Scientist: The target is a beta-mannosidase Ig-fold domain-containing protein from Hominenteromicrobium, possibly just one domain of it.

Target sequence: MARHYALRRNGGRIISTYVKQTVTVKWELRNNRSEVLRDGGEVEITVPAMDTVWLDTVELPEANMFTDHVHYACYQNGEMISESTVLFSVPKYYDYIDPQLSCRVEGDEIIVSAKAYAKSVEVLNENEDWVLEDNYFDLEADKERRIRIVSGDANGIHMRSVYNIR

Starting minibinder: MKFIYRYSFFRYRADGNDLYVFVFVRVELDEDGRLRVKSFTLAIAVLDSSDGRRSRSETRYDFLR

The predicted pose of the binder on its target:
């Protein structure tokens, strides 16, 4: 037995209100082309306020440290409320394929897509001075990210991700 | 035999409360001296969002001696 994290639980502080949350958690093992290698299914959990629910540990002997990653998403009332990706190594050592990032503008929003997995996508306008509702997000090749422009203009849009910082 | 632990801490807001996603990754050295993925674990925590704090993600890497 060698589960280091089982020794450390940090949580709890004085909370002025208690609101429990029921969420559905889904995870996938994917490769650097965003292809699903293993579907982890869904699990519904209820997390009390000031508390932590641990899901079962998943063994991944088949995962390749440098070409694979975990994507997870949390849903509430059928709506995705969060998603992210987890790497098994320092992000700069991951074996990215050129994500060929694309962006289009629809009103006060931008829609970003990729042809391969992209880590920490940064979206900039020409003057590099706009404010977006979100930035530095991960992106799978089968998904789009829709982001509101808070201020600034959408001219000269350019993008980079960890792939470009090699 | 060595165990290398990696974990990520993600924070986001869900309708009046902050949800935290903790991810623990276990990596081991094999007999050939190569690092190999063994497992991961997700943990979900709920905190009162009256604090008003937000963060998108935080990744922390620890090595077991």
């Amino acid at each position: 037995m060698a589960r280091h994290y089982a020794l450390r639980r940090n949580g709890g502080r004085i909370i002025s209100t208690y609101v429990k949350q029921t969420v559905t958690v889904k995870w996938e093992l994917r490769n650097n082309r965003s292809e699903v290698l293993r579907d982890g299914g869904e699990v519904e959990i209820t997390v009390p306020a000031m508390d932590t629910v641990w899901l079962d540990t998943v063994e991944l002997p088949e995962a390749n440290m440098f070409t694979d990653h975990v994507h997870y998403a949390c849903y509430q009332n059928g709506e995705m409320i969060s998603e992210s990706t987890v790497l098994f190594s320092v992000p700069k050592y991951y074996d990215y394929i050129d994500p060929q990032l694309s962006c289009r503008v629809e009103g006060d929003e931008i829609i970003v897509s990729a042809k391969a997995y992209a880590k920490s996508v940064e979206v900039l306008n020409e003057n590099e001075d706009w404010v977006l509702e979100d930035n530095y997000f991960d992106l799978e090749a089968d998904k789009e990210r829709r982001i509101r422009i808070v201020s600034g203009d959408a001219n000269g849009i350019h993008m980079r991700s960890v792939y470009n910082i090699r | 035999m060595k165990f290398i632990y990696r974990y990520s801490f993600f924070r986001y807001r869900a309708d009046g409360n902050d949800l935290y996603v903790f991810v623990f990754v276990r990596v081991e050295l094999d007999e050939d001296g190569r690092l190999r993925v063994k497992s991961f674990t997700l943990a979900i925590a709920v905190l009162d969002s009256s604090d008003g704090r937000r963060s998108r993600s935080e990744t922390r890497y620890d090595f077991l001696r």

Colleague: All the structures and outcomes here come from computation, and none reflects a measured affinity.

Scientist: What does Ser8→Arg + Ala14→Phe do to the binder?

Colleague: Predicted affinity stays about level. Both positions are on the binder's first strand. Ser8 only grazes the target's Val86, and arginine puts a positive charge near the target's Lys119, also positive. Phe14 rests against the target's Gln21, which alanine hardly reaches, but binder Leu19 loses that same partner. The gains and costs may cancel, and the starting design stays.

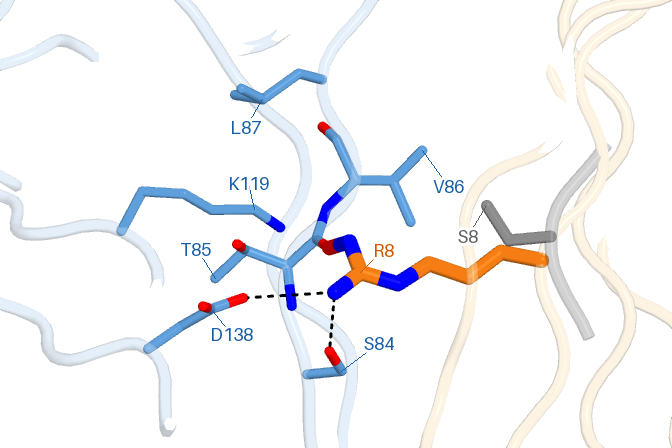
Ser8→Arg near the target's Val86 and Lys119, with the old side chain in gray, the new one in orange and target residues in blue. In every panel, a dashed line is a polar contact in that particular model; the discussion ignores those that don't recur across predictions.

Scientist: How about Lys38→Val, on the third strand?

Colleague: It ranks about the same and isn't kept. This position hydrogen-bonds to the target's Leu60, backbone to backbone, which valine does as well as lysine. Elsewhere, binder Phe10 trades the target's Tyr72 and Ser84 for Ser82.

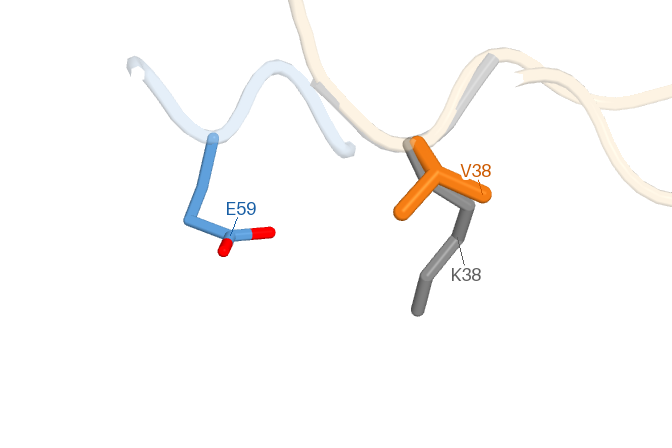
Lys38→Val beside the target's Glu59.

Scientist: And Phe3→Ile + Asp62→Pro?

Colleague: Computed binding hardly moves, so neither is adopted. Position 3 on the binder's first strand and position 62 in a loop have no lasting contact with the target before or after, although the binder settles differently.

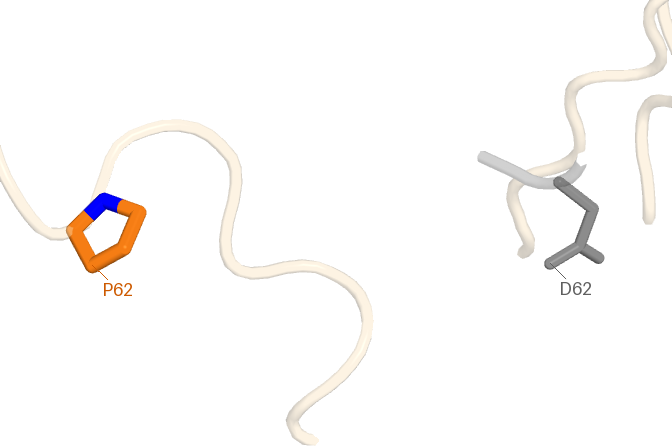
Asp62→Pro, with the old binder overlaid on the new pose and no target residue near enough to draw.

Scientist: What happens with Ile44→Val?

Colleague: The ranking is essentially unchanged, and isoleucine stays. On the third strand, Ile44 lies against the target's Val25, Ile45 and Val47. The shorter valine loses Val25 but keeps the other two and the backbone hydrogen bond to the target's Val53. Binder Leu42 also picks up the target's Trp27, which may compensate.

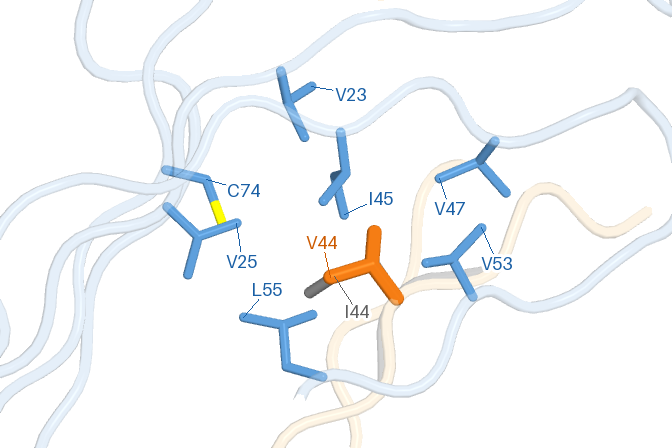
Ile44→Val among the target's Val25, Ile45, Val47 and Val53.

Scientist: What about Phe24→Met + Asp48→Thr?

Colleague: There is no real change in predicted affinity, and the pair is dropped. Phe24, on the second strand, leans on the target's Trp54, and methionine gives up that contact. On the third strand, Thr48 brushes the target's Met50, where aspartate has no steady partner. The contact between the two rings seems dispensable.

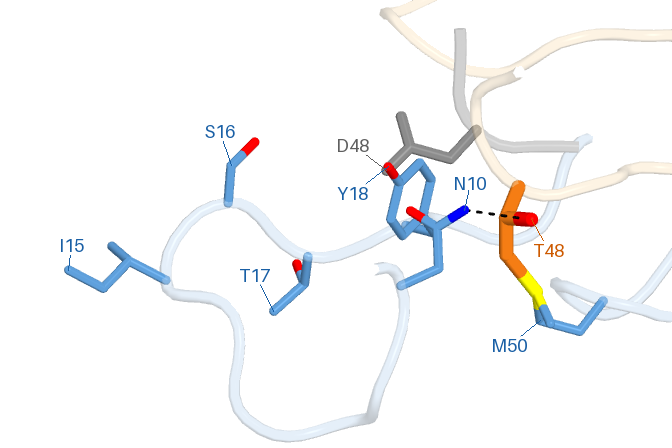
Asp48→Thr near the target's Met50 and Tyr18.

Scientist: How does Ala14→Gly + Asp15→Gln fare?

Colleague: It ranks level with the starting design, which stays. Glycine removes Ala14's faint touch on the target's Gln21 and Gln76, and loop position 15 has no steady partner either way. The binder shifts and its Tyr12 leaves the target's Ile81, apparently at little cost.

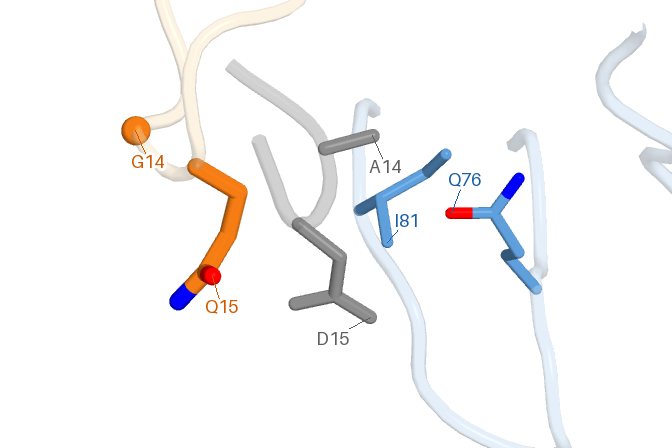
Ala14→Gly + Asp15→Gln near the target's Gln76 and Ile81.

Scientist: And Phe24→His?

Colleague: Computed binding is much the same, so it isn't retained. Histidine's smaller, more polar ring still meets the target's Trp54. The pose changes, and binder Val46 loses the target's Ala49.

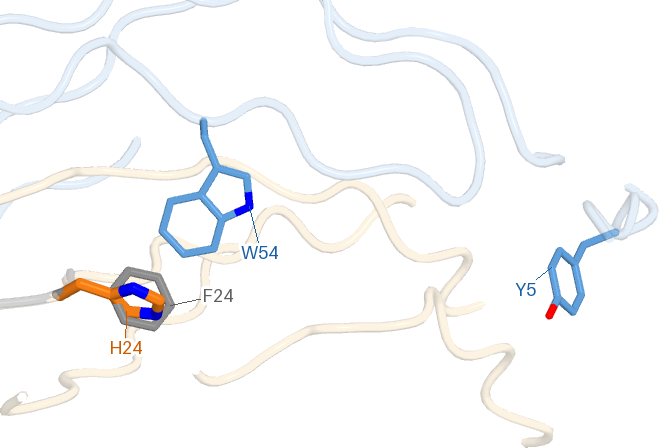
Phe24→His with the target's Trp54 and Tyr5.

Scientist: What comes of Val37→Phe + Ser39→Leu?

Colleague: The design ranks far worse, and the pair is discarded. Both sit on the third strand, where Val37 nestles among the target's Ala63, Met65 and Phe88, and Ser39 lies against its Glu59. The variant can't be placed reliably on the target, so there are no new contacts to read. Phenylalanine may overfill valine's space, or leucine may be a poor neighbor for the charged glutamate. This trial can't separate the two.

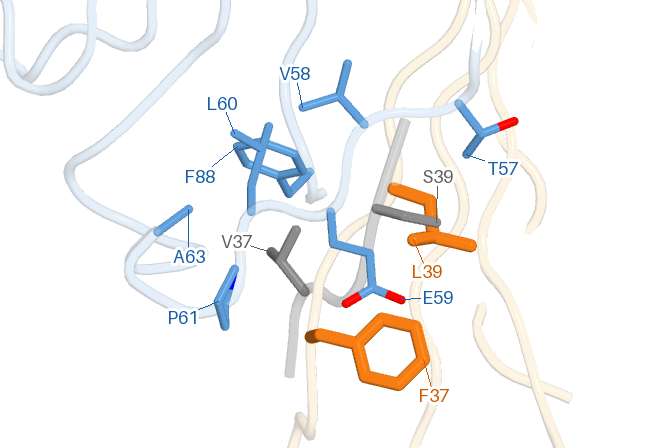
Val37→Phe + Ser39→Leu with the target's Glu59, Ala63 and Phe88.

Scientist: What does Phe24→Tyr give?

Colleague: Predicted affinity holds steady, and phenylalanine remains. Tyrosine keeps the contact with the target's Trp54, while the binder moves and its Phe10 loses the target's Tyr72 and Ser84. With methionine, histidine and tyrosine all tolerated, position 24 looks permissive.

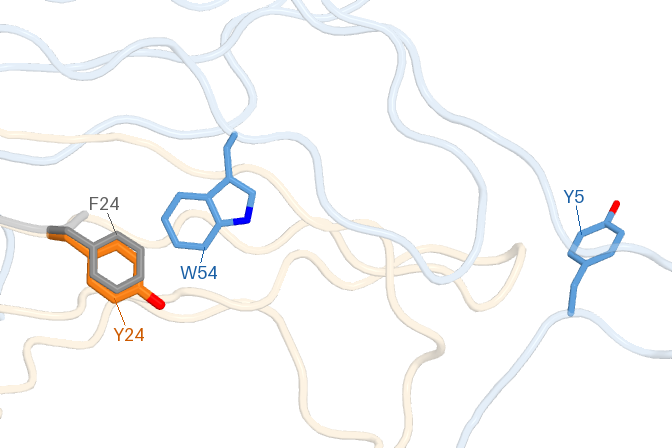
Phe24→Tyr alongside the target's Trp54 and Tyr5.

Scientist: How about Val25→Leu + Val37→Pro?

Colleague: This is predicted to improve binding, and it becomes the best design so far. On the second strand, Val25 reaches only the target's Phe88, while the longer leucine also covers Val86. Pro37 keeps valine's partners on the target, Ala63, Met65 and Phe88, and adds Asn64. As the pose adjusts, binder Leu19 meets the target's Ile81 and binder Leu42 its Trp27. Fuller coverage of nonpolar surface is a plausible reason, though neither substitution can be credited alone.

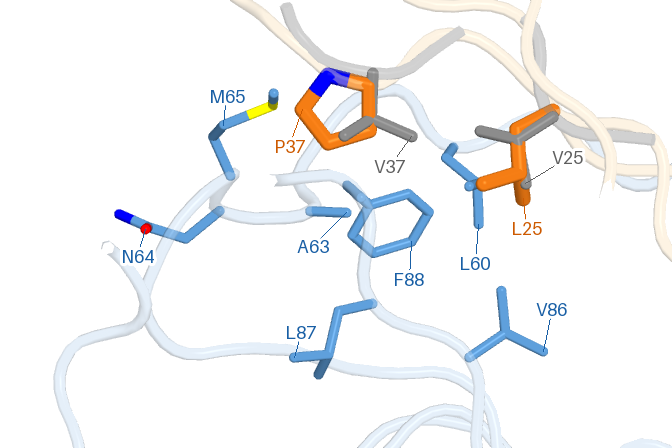
Val25→Leu + Val37→Pro with the target's Ala63, Asn64, Met65, Val86 and Phe88.

Scientist: On that design, what does Leu42→Val + Ile44→Leu do?

Colleague: Predicted affinity falls, so both are left behind. Val42 keeps the side-chain contact and backbone hydrogen bond with the target's Leu55, but no longer reaches Trp27. Leu44 has the same partners as isoleucine. The binder also shifts, and its Thr41 stops resting on the target's Thr57. Valine may be too short at 42, although leucine's different shape at 44 could contribute.

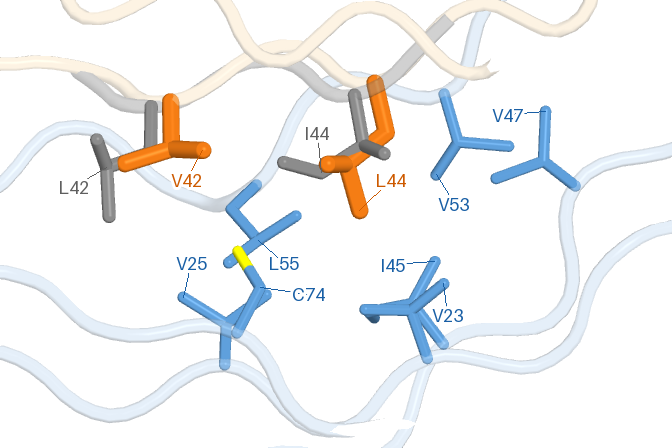
Leu42→Val + Ile44→Leu near the target's Val25, Ile45, Val47 and Leu55.

Scientist: And Arg6→Phe, on the first strand?

Colleague: It ranks neither better nor worse, and arginine stays. Arg6 hydrogen-bonds to the backbone of the target's Leu87 and Phe88, while phenylalanine finds no steady partner. Those bonds may be worth little, since water can satisfy exposed polar groups too.

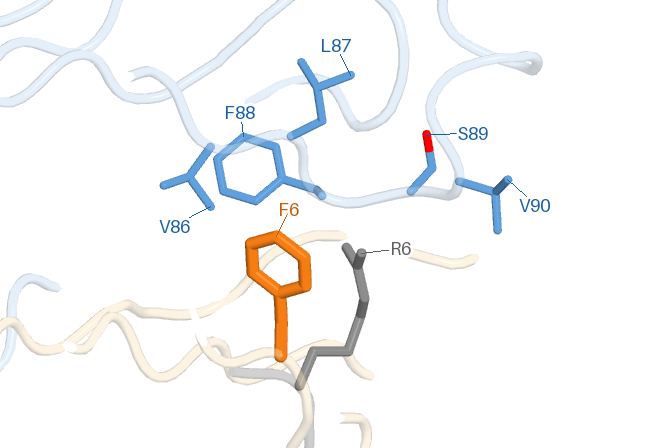
Arg6→Phe beside the target's Leu87, Phe88 and Ser89.

Scientist: What about Phe10→Val + Leu19→Asp?

Colleague: Computed binding goes down, and the pair is set aside. Phe10 spans the target's Tyr72, Ser84 and Val86, but valine retains only Tyr72. On the second strand, Leu19 lies against the target's Ile81, whereas aspartate only skims its Gln21, and the pose moves. Both changes remove nonpolar contact and one adds a charge, so either could be responsible.

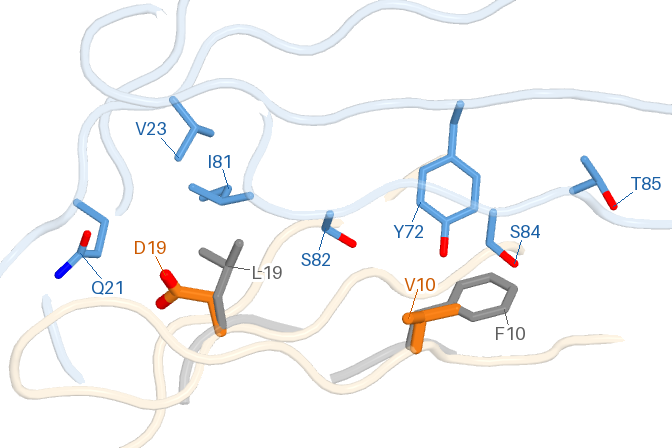
Phe10→Val + Leu19→Asp with the target's Gln21, Tyr72, Ile81 and Ser84.

Scientist: What happens with Val23→Ala?

Colleague: Predicted affinity rises, making this the best design so far. Val23, on the second strand, touches the target's Val86, while alanine sits against Tyr72 instead. The binder repositions, and its Ser8 now hydrogen-bonds to that tyrosine through both backbone and side chain. Binder Arg6 gains a bond to the backbone of the target's Ser89. In exchange, binder Pro37 loses the target's Asn64, and the side chain of binder Phe40 leaves its Val58. The smaller residue probably makes room for the tyrosine to fit against the binder's sheet.

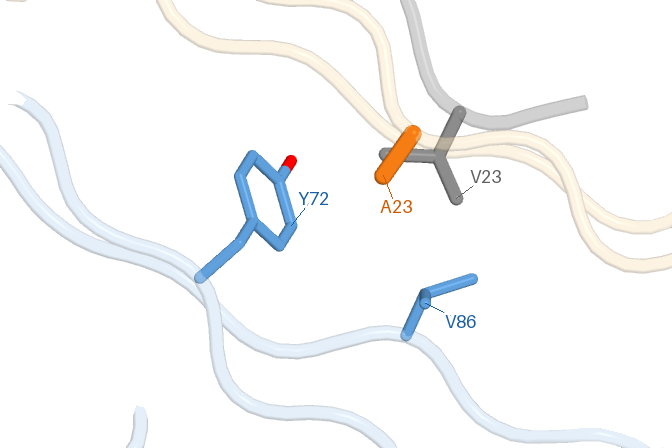
Val23→Ala with the target's Tyr72 and Val86.

Scientist: How does Lys38→Val do in this background?

Colleague: Again the ranking barely changes, and lysine stays. The backbone hydrogen bond to the target's Leu60 persists, which suggests the side chain matters little here.

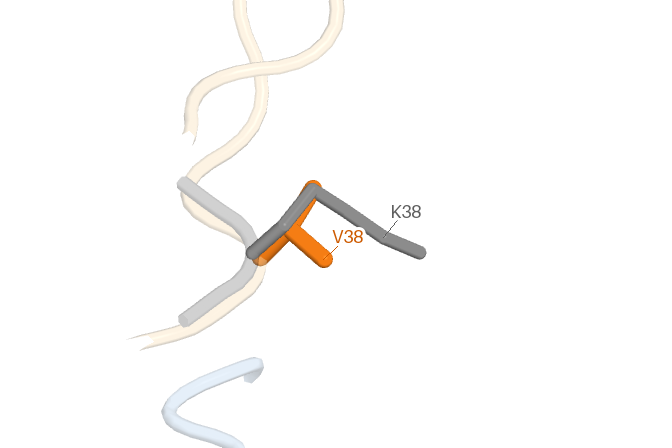
Lys38→Val, with no target residue close enough to be shown.

Scientist: And Phe40→Leu + Leu42→Ile?

Colleague: The design ranks better, and both substitutions carry forward. On the third strand, Leu40 keeps the target's Trp27 and Val70 but lets go of Leu60. Ile42 keeps the target's Val25, Trp27 and Leu55 but loses Tyr72. Both backbone hydrogen bonds survive. Binder Leu25 gains the target's Val70, while binder Glu58 loses a salt bridge to the target's Arg145. These contacts don't clearly explain the gain. The smaller leucine may ease crowding, or isoleucine's preference for strands may help. Unlike valine at 42, it still reaches Trp27.

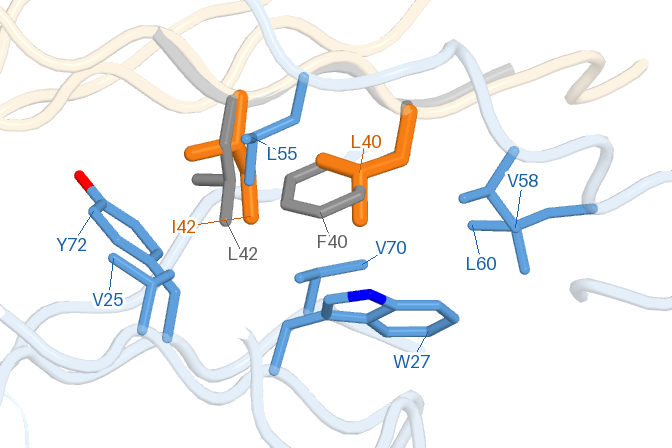
Phe40→Leu + Leu42→Ile among the target's Val25, Trp27, Leu55, Leu60, Val70 and Tyr72.

Scientist: Which design is best overall?

Colleague: That one, carrying Val23→Ala + Val25→Leu + Val37→Pro + Phe40→Leu + Leu42→Ile. It ranks far better than the start, and its interface is predicted with confidence.

Final sequence: MKFIYRYSFFRYRADGNDLYVFAFLRVELDEDGRLRPKSLTIAIAVLDSSDGRRSRSETRYDFLR

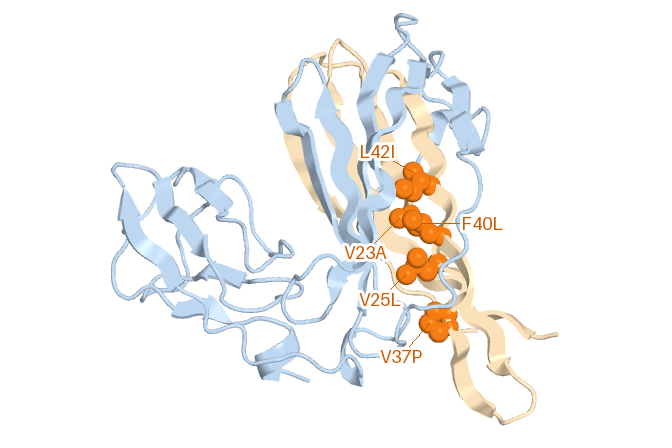
The whole final complex, with the target in pale blue, the binder in pale orange and side chains that differ from the start as orange spheres.

Scientist: So what does this target want from a binder?

Colleague: The predictions favor a strand that pairs with the target's backbone, from binder position 38 at the target's Leu60 to position 46 at its Met50 and Asp51. Along it, they favor medium-sized nonpolar side chains: leucine at 40 and isoleucine at 42 against the target's Trp27, and isoleucine or valine at 44 against its Ile45 and Val47.

Around the target's Phe88, they favor leucine at binder position 25 together with a compact proline at 37. The target's Tyr72 appears to want a small residue at binder position 23, with Ser8 supplying hydrogen bonds and Phe10 nonpolar cover. Leu19 is worth keeping too, while binder positions 6, 24 and 38 look tolerant.

The changes to avoid are known only as pairs: bulkier residues at 37 and 39, valine at 42 with leucine at 44, and valine at 10 with aspartate at 19. Overall, the predictions favor nonpolar side chains sized to fit the space over those that are simply larger.